# Swapping side chains in a minibinder against a DUF7907 protein

The target is a DUF7907 domain-containing protein from Lecanorineae.

Target sequence: MLPTLLSLGTLLISSSLAQYAPAYLIAADVYGKSCSTCGMIAAFPTGKGTNVAILTNDTSKALTGQFNNTYWTFSGFRKTHSLYMEPTADSKNFPYYGNVGINSGFATPGFSEGDEDGLLVWNNTDMANEGSWFAFCPTLVPGHESAGLQDRVFWQSNQAPAEGTTNCTTIVFHGAFEGAQEG

Starting binder sequence: METIEELKEKLKKIAEKIGPELLDDLVKVKSVNQLREVRKKAKKPMSKEDFQEALWAAFLLNRLKEEQQ

Structure prediction before any mutation:
């Protein structure tokens, strides 16, 4: 008798704690050279259901999302859009960097919350992680140069950011959990 | 909205757990590596939850101080 009532209460509490509201991905400067807060992930549309990931300080443009298994899935899209670490296909050179996208129909598995620090972690089985998978670089979006420089997000594995980028800042992402999203 | 004093109080509570002398270091954190260095100095382990709270509080505290100028 007593265990059944306590078990129901415990299960409800556990389920509620596992289903927080969607959170921003908030960029934090790893080395502290460029910014104390570096913005939140947003989508820059590039057409055909594709977006490049950028950083913005404008909460009306910033995206929220949540873990869905090992994917990070963004809110506010009619079709599911997830964080995408674009593969670099070059059979002659092993790629150590690439574009970060927010696309329908494409998703990168292996994201989780870090056990020691609660930061966004990408468990890539093909490459070593050396403390941060992400950088942002002010640069033009190809085909959309009239929009000017954007703070584009790239992924990296201890290599220089994508060719043609400068002034890059190594970042990690954290989510604002526990009511920071209730607005 | 949290105030500067509320954010400092959050950092004080974390410092009381890991080493009260670290409060001055926590309120000055502006980078992830600075917070990692504070964690290395801690007399007691810093939990994941406290790491996230300290990162959030210190970065928001710094932003609010900048906006008051």

All structures and effects on binding described here come from computation, not from experiment.

## Mutant 1

What does Q52L+W56R+F59H do to the starting binder?

Prediction: The mutant is far less likely to bind, by the model. All three swaps lie in the binder's helix 4. Originally, Q52 hydrogen-bonds to the backbone of target G118, W56 rests on target I26 and H174, and F59 lies against target A28, S36 and T37. The mutant cannot be placed reliably, perhaps because leucine cannot form that bond and two hydrophobic side chains turn polar. The starting design remains the parent, the best design so far and the basis for the next mutant.

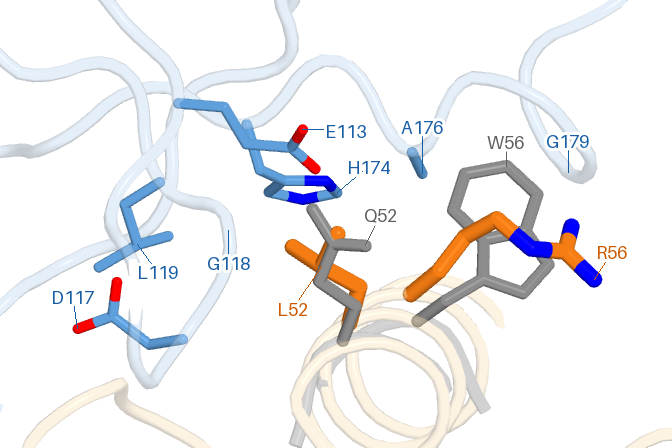
Q52L and W56R near target G118, H174 and A176, with old side chains gray, new ones orange and target residues blue. Throughout, dashed lines are the polar contacts of just the one model drawn; some don't hold up in repeat predictions, and the text doesn't count them.

## Mutant 2

How does S47K+K48Y+W56Y compare with the parent?

Prediction: Predicted binding is much weaker, and the swaps are dropped. In the parent, loop residue S47 only grazes target E116, but K48 on helix 4 forms a salt bridge with target E113. Tyrosine removes that positive charge beside an acidic stretch. This is a plausible cause, though the mutant has no dependable pose in which to check it.

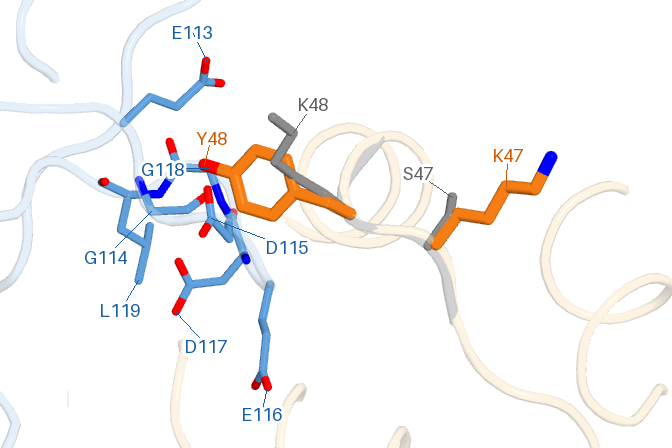
K48Y and S47K, overlaid on the parent's pose, with target E113, D115 and E116.

## Mutant 3

What happens with A58I+F59Y+L60M in helix 4?

Prediction: Predicted affinity increases greatly, and this mutant becomes the parent. The binder shifts on the target. Where F59 met target A28, S36 and T37, Y59 lies against target I26 and T37 and hydrogen-bonds to target N57. I58, like the alanine before it, has no lasting contact, and M60 just brushes target L5.

Farther along the helix, N62 now touches target S36, R63 hydrogen-bonds to the backbone of target N57, and E66 bonds to target T37, while Q52 loses touch with target F177. Tyrosine seems suited to this partly hydrophobic, partly polar patch because it offers both a ring and a hydroxyl, but the other swaps may share in the gain.

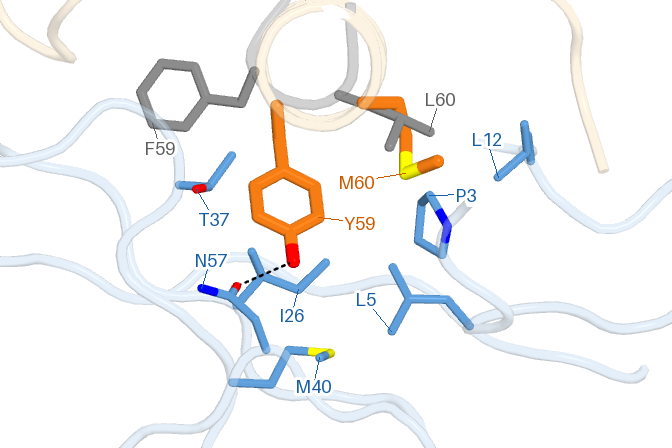
F59Y and L60M, with the old binder overlaid on the new pose, near target L5, I26, T37 and N57.

## Mutant 4

How does the binder respond to S31T+R39K+Y59V?

Prediction: It is predicted to bind far more weakly, so the parent stays. The parent's loop residue S31 leans on target Y31, and R39 in helix 3 hydrogen-bonds to the backbone of target E116. Those two swaps are chemically mild, whereas valine at 59 lacks the reach and hydroxyl of tyrosine. Y59V is therefore a natural suspect, although the mutant's own contacts are uncertain.

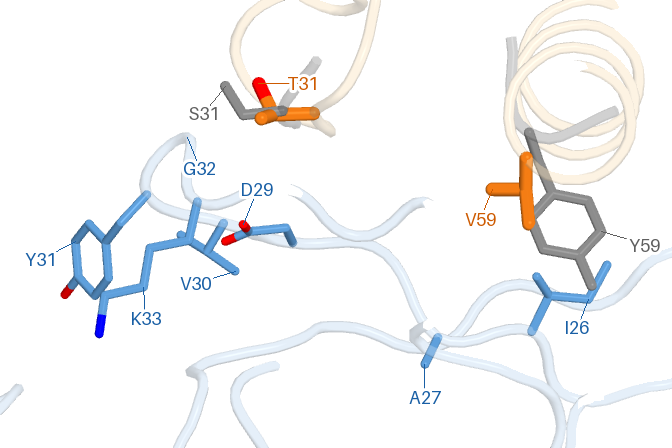
Y59V and S31T with target I26, V30 and Y31.

## Mutant 5

What is the effect of V32A+F51W+N62F?

Prediction: These swaps are predicted to destabilize the complex severely and are discarded. V32 in the parent's helix 3 nestles among target A28, V30 and V172, a hydrophobic patch that alanine would fill less well. The other swaps add bulk where F51 meets target D117 and N62 meets target S36. No clear binding mode emerges, and either a cavity or crowding could be responsible.

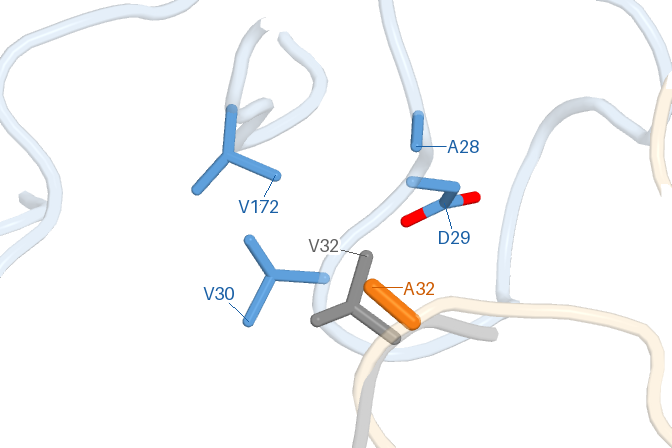
V32A, overlaid on the parent's pose, among target A28, D29, V30 and V172.

## Mutant 6

Where does L7F+E53T+W56Y leave the binder?

Prediction: It is predicted to bind more tightly, and it becomes the new parent. In helix 4, Y56 keeps the tryptophan's contacts with target I26 and A176 but gives up those with target L6 and L12. E53 only skimmed target S14, and T53 has no persistent partner. Position 7 in helix 1 has none before or after.

The contacts do not explain the gain. W56Y also appeared in mutant 2, so a swap from an unfavorable combination can still be part of a favorable one.

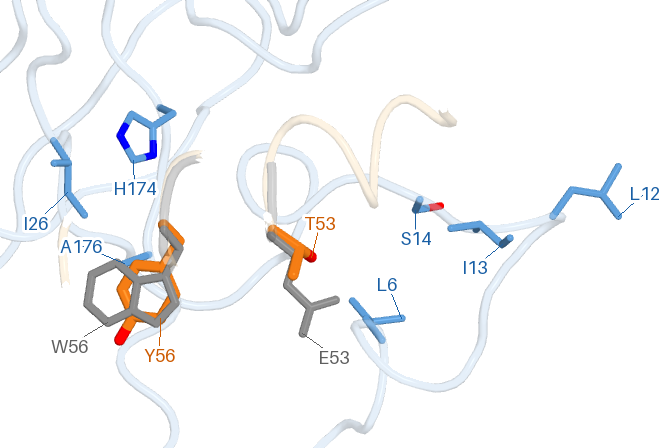
W56Y and E53T near target L6, L12, S14, I26 and A176.

## Mutant 7

What follows from K48R+T53E+R63M in helix 4?

Prediction: Predicted affinity decreases sharply, and the parent is kept. R48 still lies along target D115 through G118 but lacks the lysine's salt bridge to target E113. Methionine cannot replace the hydrogen bonds from R63 to target T59 and the backbone of target N57, and it hardly reaches the surface. E53 finds no regular partner. The lost polar contacts may contribute, but no swap is tested alone.

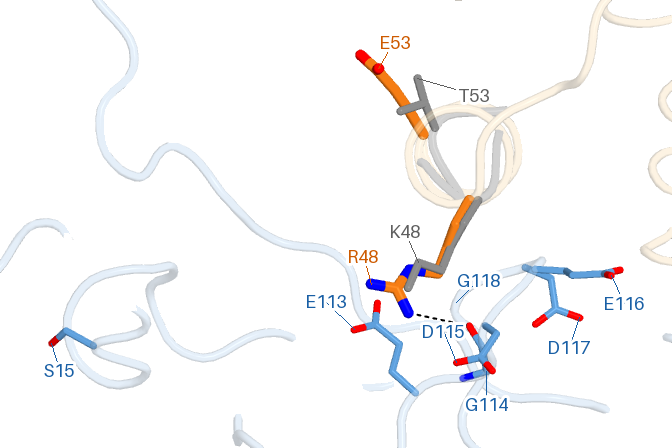
K48R and T53E with target S15, E113 and D115 through G118.

## Mutant 8

And what about D24E+K48R+T53E?

Prediction: Binding is predicted to be much weaker, leaving the parent in place. Position 24 in helix 2 makes no sustained contact with either side chain, and neither does position 53. R48 again lacks the salt bridge to target E113, and R63, though unchanged, loses its bond to target T59. The swaps shared with mutant 7, K48R and T53E, come under suspicion.

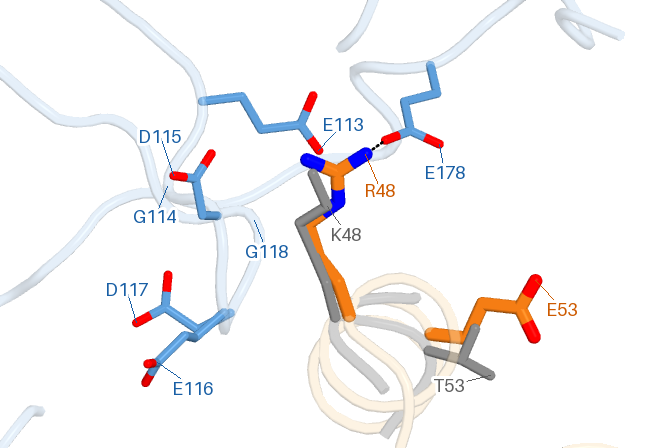
K48R and T53E beside target E113, D117 and E178.

## Mutant 9

How does F7A+K48R+T53E fare?

Prediction: By the model, it is much less likely to bind, and it is set aside. Here R48 does form the salt bridge with target E113, while positions 7 and 53 still have no steady contact. A missing bridge therefore cannot explain all three mutants carrying K48R+T53E. Arginine may fit less well, or glutamate at 53 may be unfavorable near an acidic target surface. Losing F7 could also matter within the binder's fold.

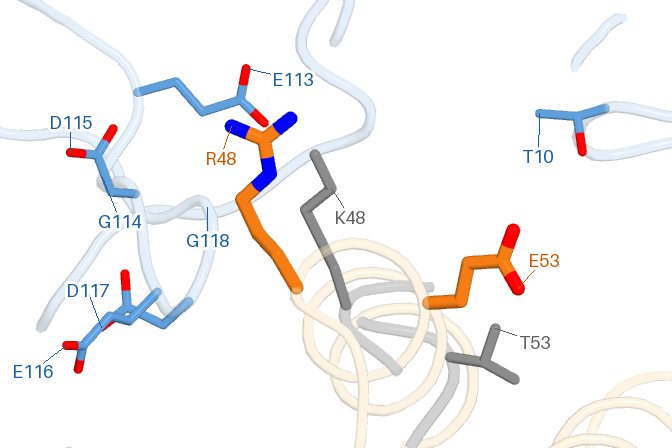
K48R and T53E with target T10 and E113 through G118.

## Mutant 10

What does Y56V+R63L+E66Q change?

Prediction: Predicted affinity decreases greatly, so these helix 4 swaps are not kept. Y56 sat against target I26 and A176, which the shorter valine scarcely reaches. L63 touches target N57 but loses the arginine's hydrogen bonds. Q66 preserves the bond to target T37, and binder N33 gains one to the backbone of target V30. Those bonds apparently cannot offset the losses at 56 and 63.

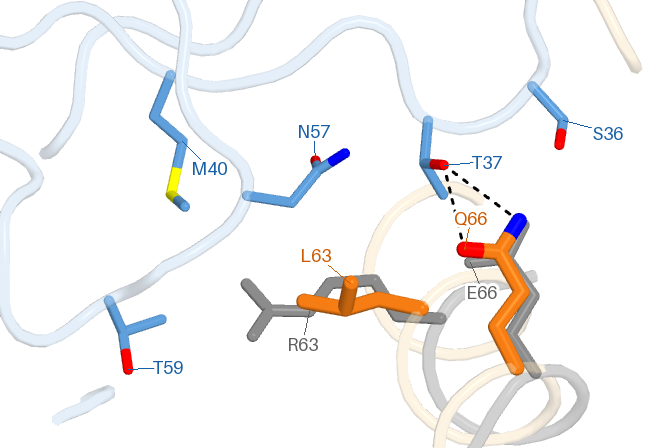
R63L and E66Q near target T37, N57 and T59.

## Mutant 11

How does N33R+K48M+Y59H affect the complex?

Prediction: The combination is predicted to destabilize it greatly, and the parent stands. N33 in helix 3 pairs backbone to backbone with target V30, which arginine could in principle also do. Methionine at 48, however, has no charge for target E113, and histidine at 59 may be too short to span target I26 and N57. With no trustworthy pose for the mutant, these remain inferences.

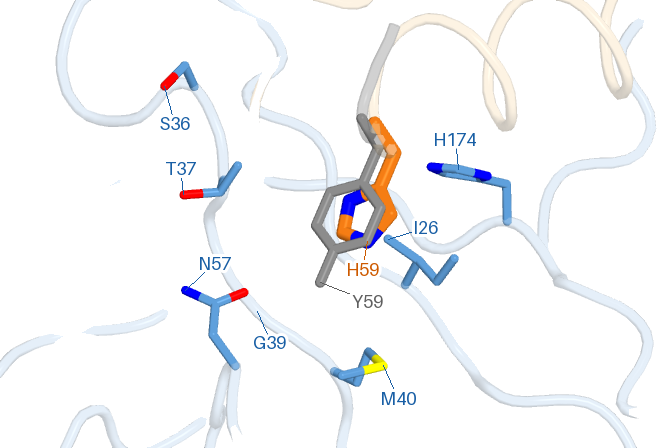
Y59H, overlaid on the parent's pose, with target I26, T37 and N57.

## Mutant 12

What comes of S31V+E49K+F51Y?

Prediction: Predicted binding is far weaker, and the swaps are left behind. In the parent, S31 touches target Y31, F51 touches target D117, and E49 in helix 4 has no regular contact. A branched valine might strain the loop, or the added hydroxyl at 51 might crowd its neighbors. The mutant's placement is too uncertain to tell.

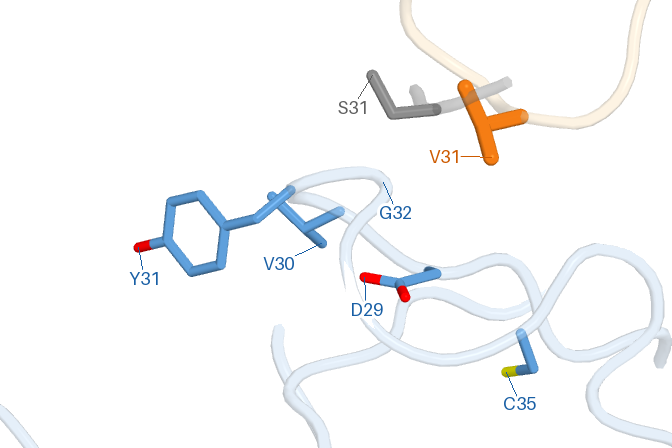
S31V beside target V30, Y31 and G32.

## Mutant 13

What if helix 4 carries F51Y+L55F+E66N?

Prediction: The mutant is predicted to bind much more weakly and does not replace the parent. It has no well-defined pose. L55 rests on target H174, where phenylalanine may be too bulky, and asparagine at 66 may fall short of target T37, which both glutamate and glutamine reach. F51Y recurs from mutant 12, which casts doubt on it without isolating it.

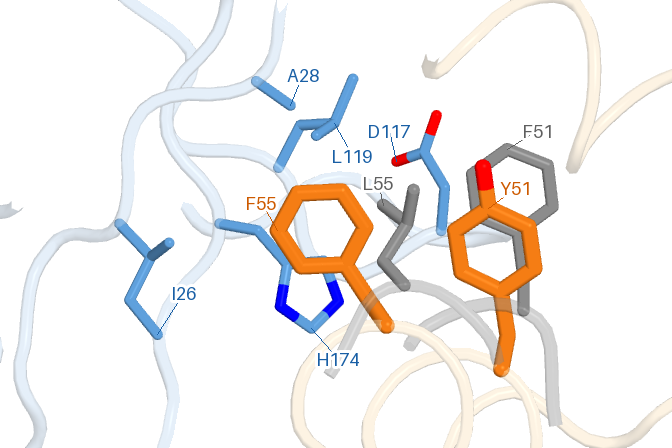
L55F and F51Y with target D117, L119 and H174.

## Mutant 14

How does K48L+Q52A+N62M turn out?

Prediction: The model makes binding far less likely, and the parent is retained. Its K48 and Q52 both engage target E113, by a salt bridge and a hydrogen bond respectively, and N62 sits against target S36. All three become nonpolar, and the mutant finds no convincing position. Leaving the target's carboxylate without polar partners is a likely cost.

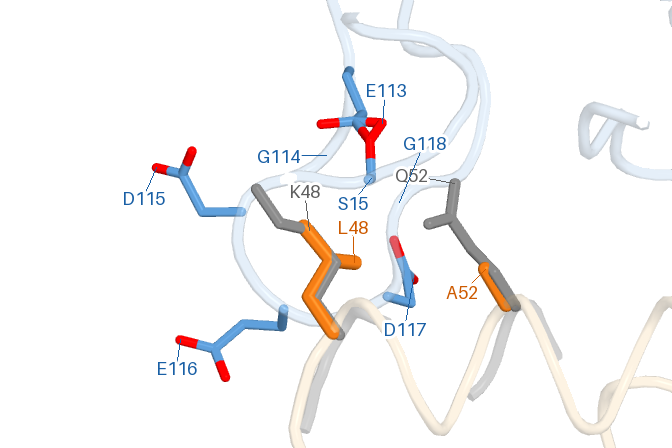
K48L and Q52A, overlaid on the parent's pose, near target E113, D117 and G118.

## Mutant 15

What is the result of K30T+Q52Y+Y59W?

Prediction: There is a large decrease in predicted affinity, so the parent carries on. Its loop residue K30 makes only glancing contact with target G32. The other swaps put larger side chains where Q52 hydrogen-bonds to target E113 and G118, and where Y59 bonds to target N57. The mutant's pose is unresolved, but the new rings probably cannot reproduce that geometry.

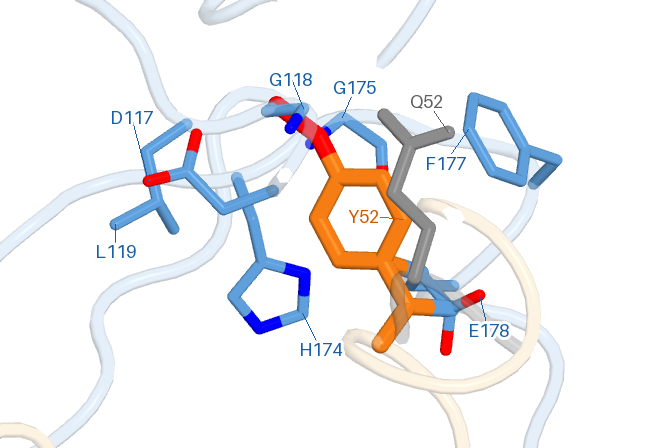
Q52Y with target G118, L119, H174 and F177.

## Mutant 16

How does the binder do with S31N+R39Q+K48E?

Prediction: Its predicted binding is much weaker, and no swap is adopted. K48E puts a negative charge where lysine paired with target E113, and R39Q removes a positive one beside target E116. Repulsion is a reasonable explanation, though S31N also alters the residue touching target Y31 and the model cannot settle on a pose.

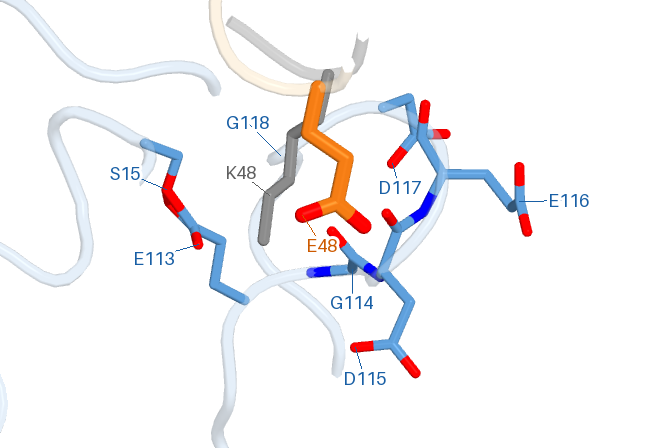
K48E, overlaid on the parent's pose, beside target E113, D115, E116 and D117.

## Mutant 17

What does R36M+F51H+Q52E do?

Prediction: It is predicted to destabilize the complex strongly, and the parent is unchanged. R36 in helix 3 forms a salt bridge with target D117, which methionine cannot make. Histidine replaces the hydrophobic ring lying on the same aspartate, and Q52E brings a negative charge toward target E113. No reliable pose results, plausibly because the charges match the acidic loop less well.

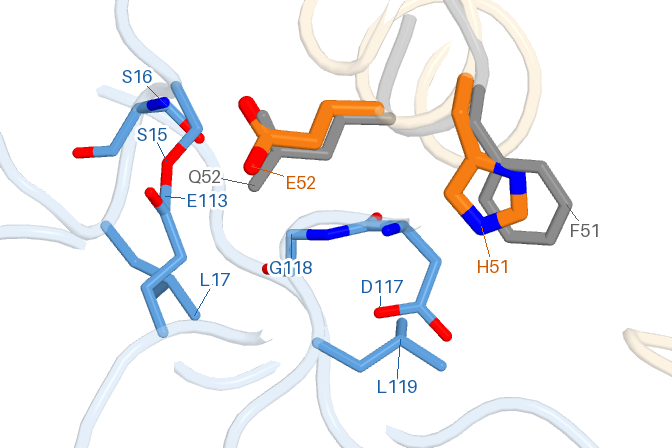
Q52E and F51H, overlaid on the parent's pose, with target E113, D117 and G118.

## What does this target want from a binder?

The best design is mutant 6, which carries L7F+E53T+W56Y+A58I+F59Y+L60M and is predicted to bind far more tightly than the starting binder.

Final binder sequence: METIEEFKEKLKKIAEKIGPELLDDLVKVKSVNQLREVRKKAKKPMSKEDFQTALYAIYMLNRLKEEQQ

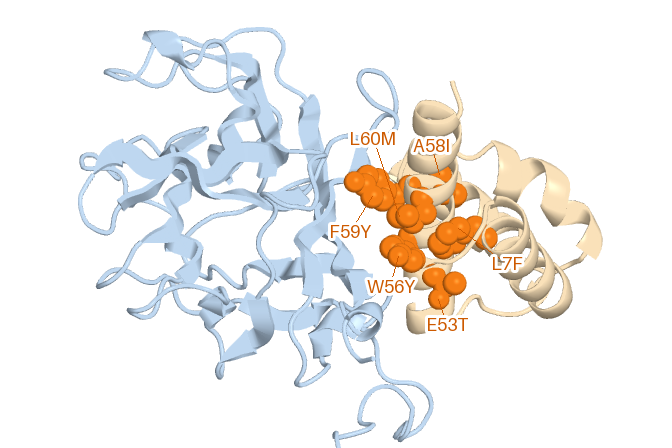
The whole final complex, with the target pale blue, the binder pale orange and side chains that differ from the start as orange spheres.

The predictions favor positive charges and hydrogen-bond donors facing the target's acidic stretch from E113 to D117. Binder R36, R39, K48 and Q52 supply them, with F51 packed alongside. They also favor closely fitting hydrophobic groups on the neighboring surface: binder V32 against target A28, V30 and V172, L55 against target H174, and an aromatic ring at 56 against target I26 and A176. Binder V32 and N33 add backbone pairing with target D29 and V30.

Toward the end of helix 4, the favored designs have tyrosine at 59, combining packing with a hydrogen bond to target N57, and long polar side chains at 63 and 66 that reach target N57, T59 and T37.

The predictions disfavor combinations that remove positive charge or add negative charge near the acidic stretch, shrink binder positions 32, 56 or 59, or enlarge 51, 52 or 55. Even mild swaps such as K48R and F51Y appear only in mutants with much weaker predicted binding. Because every mutant combines three swaps, each single-position preference remains an inference.